User: The target is a tetratricopeptide repeat protein from Streptomyces.

Target sequence: MVLAQREHSLGNAHPHALASRNDLALAYQDAGDLDRAIPLLQTTLAERERILGDTHPHALTSRNNLALAYQDAGHLDRAIPLYQAALTQREQVLGDAHPDTVASRNNLASAVKLRLCGNQRQEPQQPA

Starting nanobody, numbered sequentially: QVQLVESGGGSVQAGGSLRLSCAASGNTFSIGVMGWFRQGPGKEREGVASIRRRGGNTYYTDSVKGRFTISQDNAKNTIYLQMNSLKPEDTAMYFCAGSQSRILPPGSEDYIDYWGRGTQVTVSS

Backbone model:
Amino acid sequence: MVLAQREHSLGNAHPHALASRNDLALAYQDAGDLDRAIPLLQTTLAERERILGDTHPHALTSRNNLALAYQDAGHLDRAIPLYQAALTQREQVLGDAHPDTVASRNNLASAVKLRLCGNQRQEPQQPA
Amino acid sequence: QVQLVESGGGSVQAGGSLRLSCAASGNTFSIGVMGWFRQGPGKEREGVASIRRRGGNTYYTDSVKGRFTISQDNAKNTIYLQMNSLKPEDTAMYFCAGSQSRILPPGSEDYIDYWGRGTQVTVSS
């Protein structure tokens, strides 16, 4: 894997090294290998929050990607708190109308809709 | 490293059409969402349309719904913006944008990791 070589070449905390770990996690996520993706996404998020702060855009991107990985794995009970935390932060910092707040609200709404559909019959046959 | 290159801008009269293209190169597997932002004269840059590479979900800002269509050719790492029924208020520099996010539409600049140089669209009345 390229991750260890890139981190070694660029230094451990260098932004490009963090980007390489994130790239590997995203590759696993895109491939549907969530067992490998989720631990890397968790590590990336924790390191971005530690180094950049939990309100930094790269940390927020990592949180959303982790939430999606949980959602795709069927772990909505883990995904929804992450989306809710992101929404709450954006509402407090940027206000309700800000595009980032709207995007966070849409992410949460989509996950909640999936959970509701999982509890009820969803995908009724499309009438002609 | 990711590079985004726009093309297809130009001048057109109101009611006309244009098609923008954006080709991505380099570490393109890092891109989860691609899209278009625009900045009109004296205005803040705003999201226009986006497409999630996996699944093809799209987002449009309200002012372009029904007139603009975003699409993708993932084999070529390229997105397109078909702009129909153009209005003078659509005049702007249009920027291709890419995000490592797998879920957020690129209506939010904070999540944009990669920007193109922009291509000018001018719509005259």

All structures here are computed rather than measured, so every effect on binding is a prediction.

What does F29P/S101F do to the nanobody?

Advisor: In CDR1, F29 rests against target D23, while S101 in CDR3 grazes target T61 and N65. The pair is predicted to impair binding, so the starting design stays. No reliable pose emerges; losing one ring or crowding in another could be responsible.

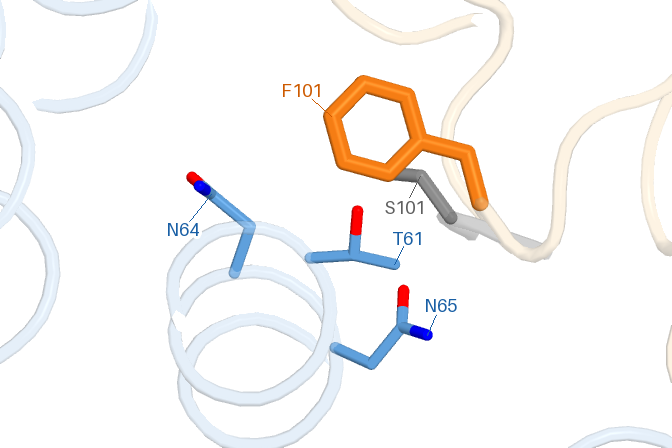
S101F beside target T61, N64 and N65, with the old side chain gray, the new one orange and target residues blue. The close-ups each come from a single predicted structure, whose polar contacts are dashed; the description keeps to bonds found in a majority of the models.

User: What about Q100F/Y111E?

Advisor: Binder Q100 hydrogen-bonds to target N22, lies against L26 and bonds through its backbone to N65. Binder Y111 contacts target L60, R90 and D100, hydrogen-bonding to R90. Computed binding goes down, and the placement is uncertain. Phenylalanine cannot replace the amide's hydrogen bond, and glutamate may be repelled by target D100.

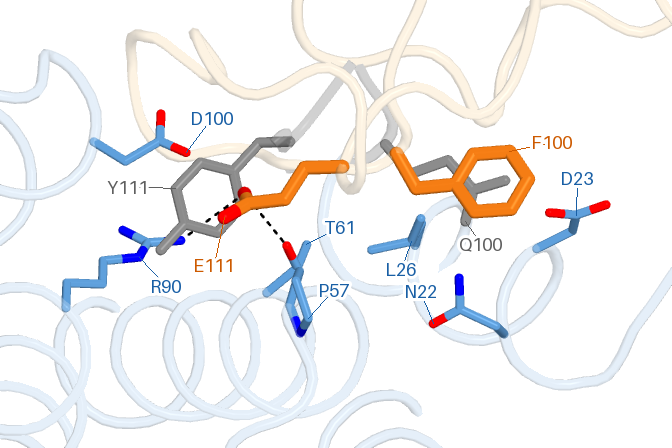
Q100F/Y111E with target N22, L26, R90 and D100.

User: And R54G/Q100G?

Advisor: In CDR2, R54 hydrogen-bonds to the backbone of target D30, while binder Q100 engages target N22, L26 and N65. The modelled interface deteriorates sharply, with no dependable pose. Two glycines remove side-chain bonds and probably loosen both loops.

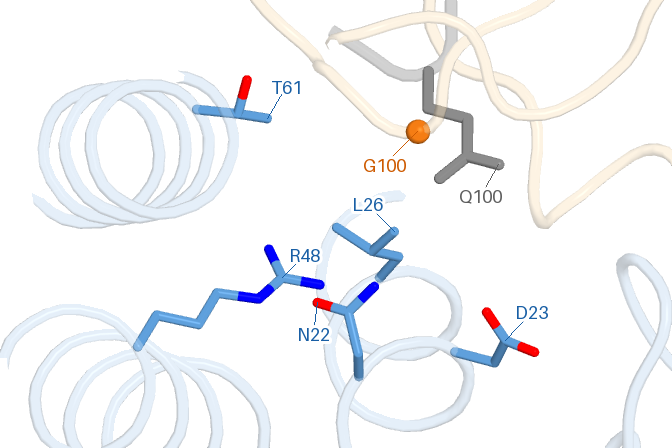
Q100G near target N22, D23 and L26.

User: How does P105G/D110S fare?

Advisor: Binder P105 brushes target A103, and binder D110 sits against target P57, near the like-charged target D100. This design is computed to be unfavorable. Its contacts are unresolved, but added flexibility or the lost carboxylate may outweigh any relief from repulsion.

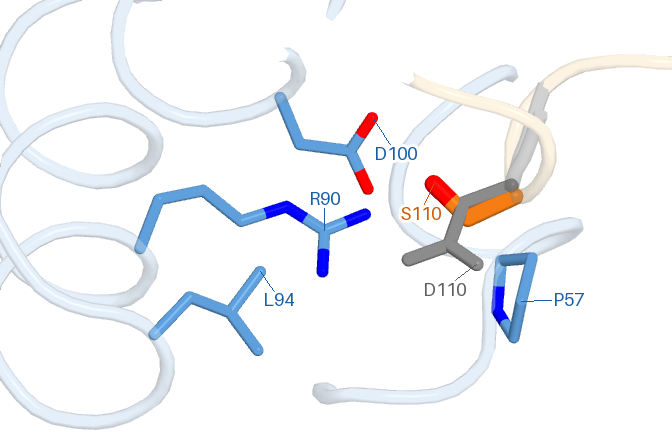
D110S laid onto the earlier design's pose, near target P57, R90 and D100.

User: What happens with R102P?

Advisor: In CDR3, R102 forms a salt bridge with target D30, lies along L26 and Q29, and makes a backbone hydrogen bond to N65. Proline is predicted to diminish binding greatly. No clear pose remains, plausibly because proline lacks arginine's charge, reach and backbone NH.

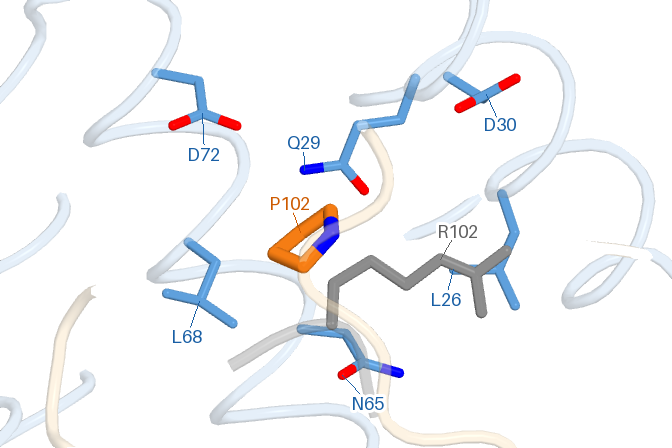
R102P with target L26, Q29, D30 and N65.

User: And P106L?

Advisor: P106, also in CDR3, has no consistent target contact. Leucine is predicted to improve binding, making this the best design so far. It only grazes target D100, so contacts hardly explain the gain; removing proline may let the loop settle differently.

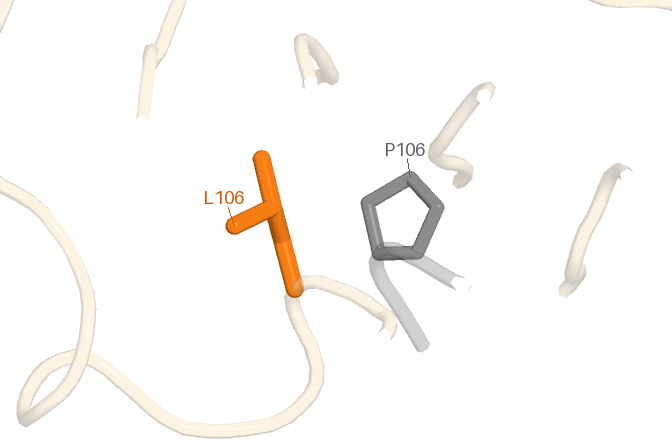
P106L, with no target residue close enough to be drawn.

User: With P106L carried forward, what does Q100G/I103F do?

Advisor: Binder Q100 meets target N22, L26 and N65, while binder I103 nestles among target N64, L68, Y83 and N107. Computed binding goes down steeply, leaving the pose undefined. Glycine gives up the amide and phenylalanine may be too bulky, but their effects cannot be separated.

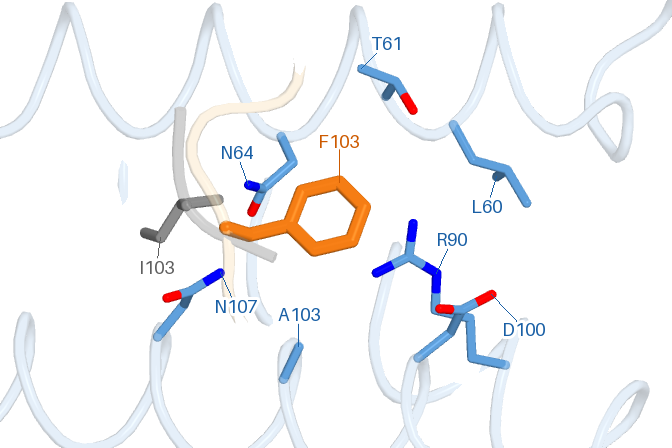
I103F near target T61, N64 and N107.

User: What about F29L/R102S?

Advisor: Here binder F29 touches target A27. Binder R102 contacts target L26, N65 and L68 and pairs with D30. The substitutions are computed to be strongly unfavorable, with no trustworthy placement. As with R102P, losing the long, charged side chain is a likely cause, though F29L may contribute.

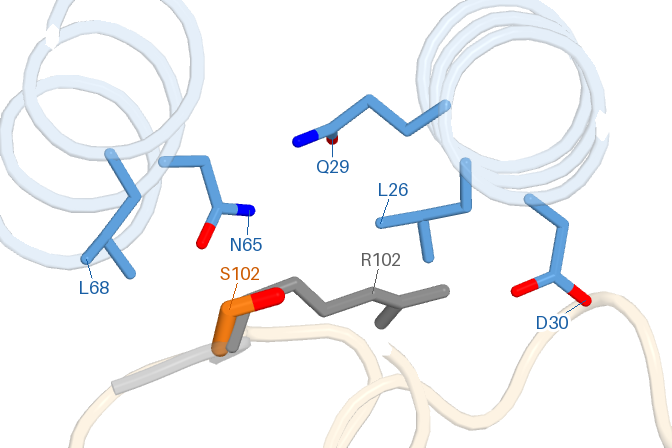
R102S with target L26, D30, N65 and L68.

User: How about S101L/P105V?

Advisor: Both binder residues make only glancing contact, S101 with target T61 and N65, and P105 with target D100. The modelled interface improves, and both substitutions join P106L. L101 now presses against target T61 and N64, while V105 skims target D100 and A103; binder R102 loses its packing against target N65. Leucine probably fills unused space, although replacing another proline could also help.

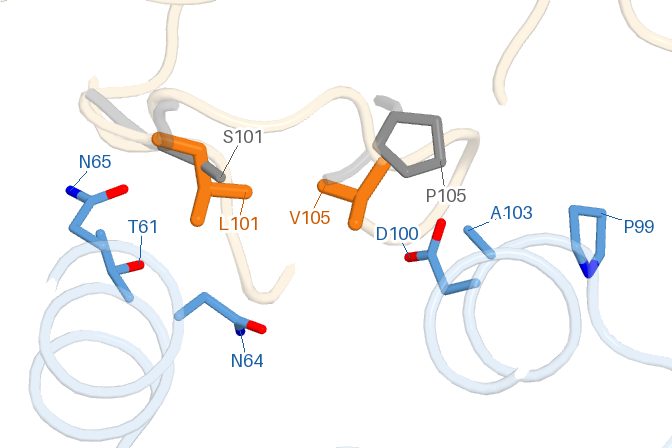
S101L/P105V beside target T61, N64, D100 and A103.

User: From there, what does L101K/Y111G do?

Advisor: Binder L101 lies against target T61 and N64. Binder Y111 covers target L60, R90 and D100, here hydrogen-bonding to N64. The pair is predicted to impair binding severely. No settled pose results, but glycine presumably leaves a gap, and lysine may partly bury a charge.

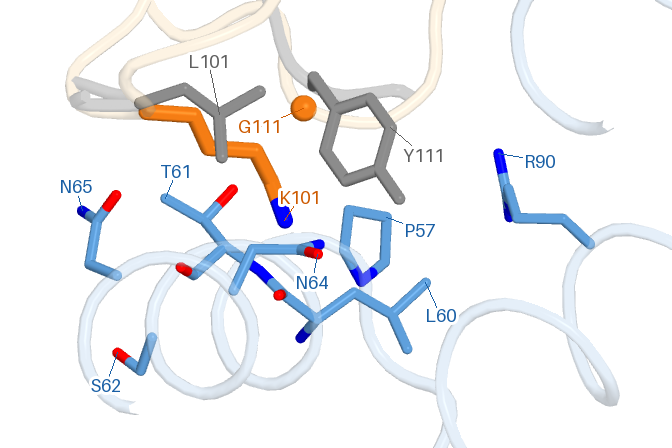
L101K/Y111G laid onto the earlier design's pose, with target L60, T61, N64 and R90.

User: And Y59R/L106R?

Advisor: Y59 in CDR2 rests on target P99. In the best design so far, L106 fits against target P99 and A103, with a backbone hydrogen bond to D100. Computed binding goes far down, and new contacts cannot be assigned. Two arginines seem poorly suited to this small nonpolar patch.

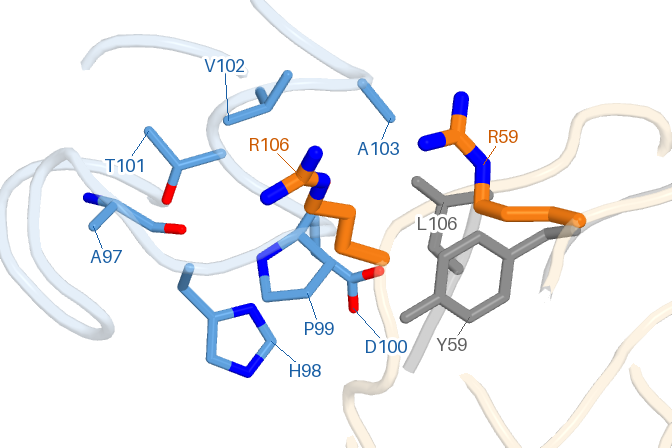
Y59R/L106R laid onto the earlier design's pose, near target P99, D100 and A103.

User: What comes of R54T/L101Y?

Advisor: Binder R54 touches target D30 and bonds to its backbone, while binder L101 contacts target T61 and N64. The modelled interface deteriorates markedly, without a reliable arrangement. Threonine may fall short of the target, and tyrosine may be too large for leucine's place.

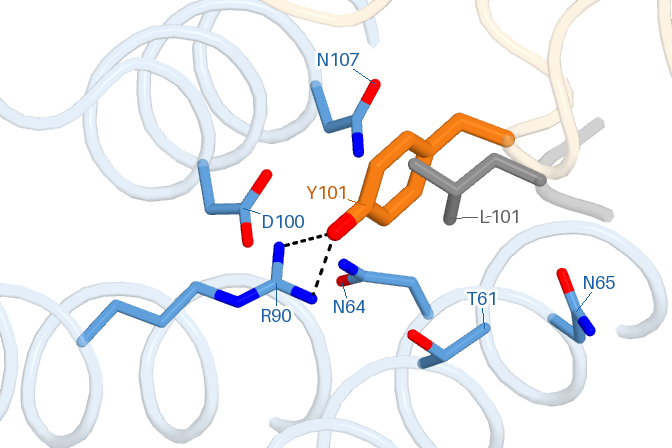
L101Y with target T61, N64 and N65.

User: What about F29P/V105Y?

Advisor: Binder F29 leans on target D23, and binder V105 lightly touches target D100 and A103. This combination is predicted to diminish binding greatly. The pose is uncertain; proline could distort CDR1, or tyrosine could crowd the CDR3 contact.

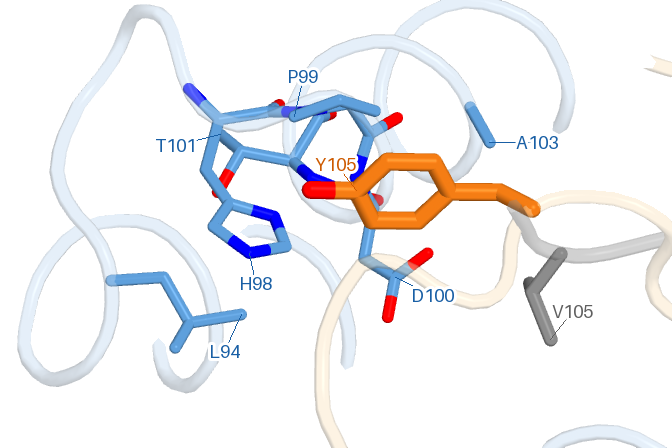
V105Y laid onto the earlier design's pose, near target P99, D100 and A103.

User: How does D110E fare?

Advisor: Binder D110 sits against target P57 and now forms a salt bridge with R90. Glutamate is computed to be unfavorable. It keeps the salt bridge but loses the contact with target P57, suggesting that side-chain length matters even when charge is preserved.

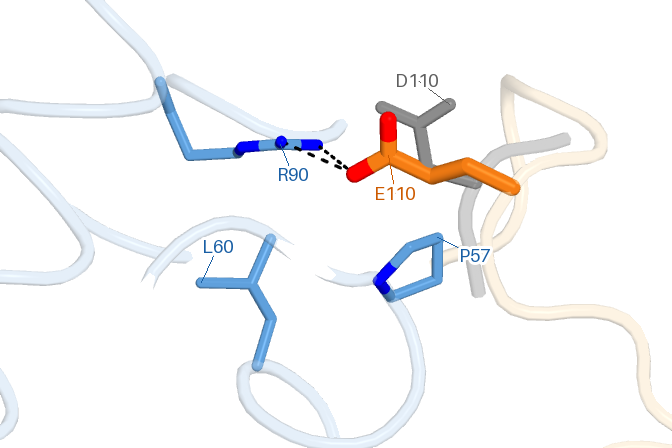
D110E with target P57, L60 and R90.

User: And S30T/I103V?

Advisor: S30 in CDR1 grazes target D23 and L26, while binder I103 contacts target N64, L68 and N107. Together the substitutions are predicted to boost binding, and both are kept. Each new residue has the same partners as before, so contacts do not explain the gain. A subtly better fit at either position is possible.

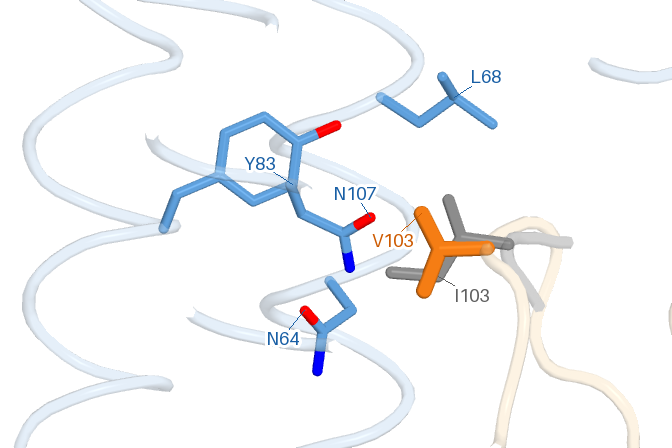
I103V among target N64, L68, Y83 and N107.

User: On that design, what does L101D/L106P do?

Advisor: Binder L101 meets target T61 and N64, and binder L106 covers target P99 and A103 while bonding to D100 through its backbone. Computed binding is about unchanged, so the best design so far stays. D101 keeps both contacts and adds hydrogen bonds to each, whereas P106 only brushes target D100.

Elsewhere, binder F29, T30 and V103 gain packing against target D30, L26 and Y83, respectively, while binder D110 loses its salt bridge to target R90. The gains and losses may cancel.

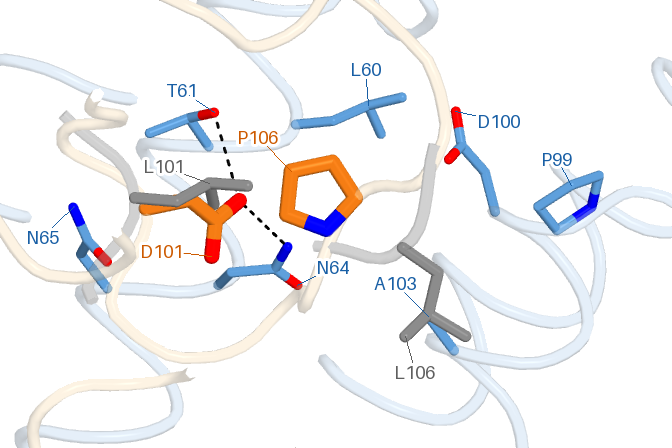
L101D/L106P with target T61, N64, P99, D100 and A103.

User: Which design is best overall?

Advisor: The one carrying S30T/S101L/I103V/P105V/P106L, which is predicted to bind far better than the start and has a confidently modelled interface.

Its sequence: QVQLVESGGGSVQAGGSLRLSCAASGNTFTIGVMGWFRQGPGKEREGVASIRRRGGNTYYTDSVKGRFTISQDNAKNTIYLQMNSLKPEDTAMYFCAGSQLRVLVLGSEDYIDYWGRGTQVTVSS

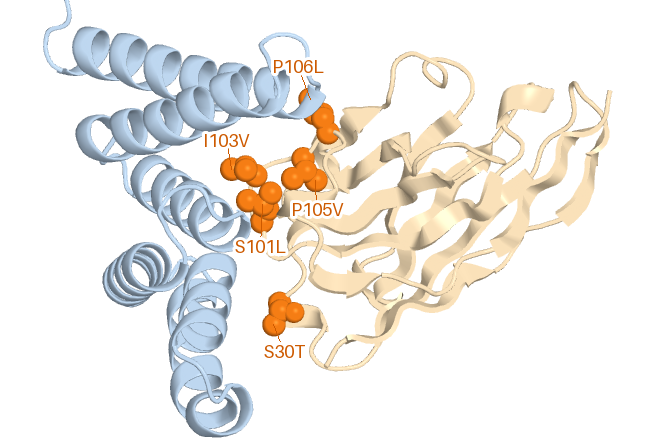
The whole final complex, with the target pale blue, the binder pale orange and side chains that differ from the start as orange spheres.

User: What does this target want from a binder?

Advisor: The predictions favor an interface carried by CDR3 across the target's helices. At one end, the amide of binder Q100 bonds to target N22, the long, positive R102 pairs with target D30, and both backbones bond to target N65. At the other, the short, acidic D110 meets target P57 and R90, and the aromatic Y111 covers target L60, R90 and D100.

Between them, they favor a medium-sized side chain at 101 against target T61 and N64: leucine, or possibly aspartate, which appears only alongside L106P. Compact valines suit 103 and 105. Binder L106 and Y59 cover target P99, while binder L106, G107 and S108 hydrogen-bond to target D100. Farther along the interface, binder F29 rests on target D23 and A27, and binder R54 now pairs with target D72.

The predictions argue most directly against proline at 102 and glutamate at 110. Paired substitutions, where blame is less certain, also discourage replacing binder F29, R54, Q100 or Y111, putting aromatic rings at 101, 103 or 105, and placing arginines against the patch around target P99.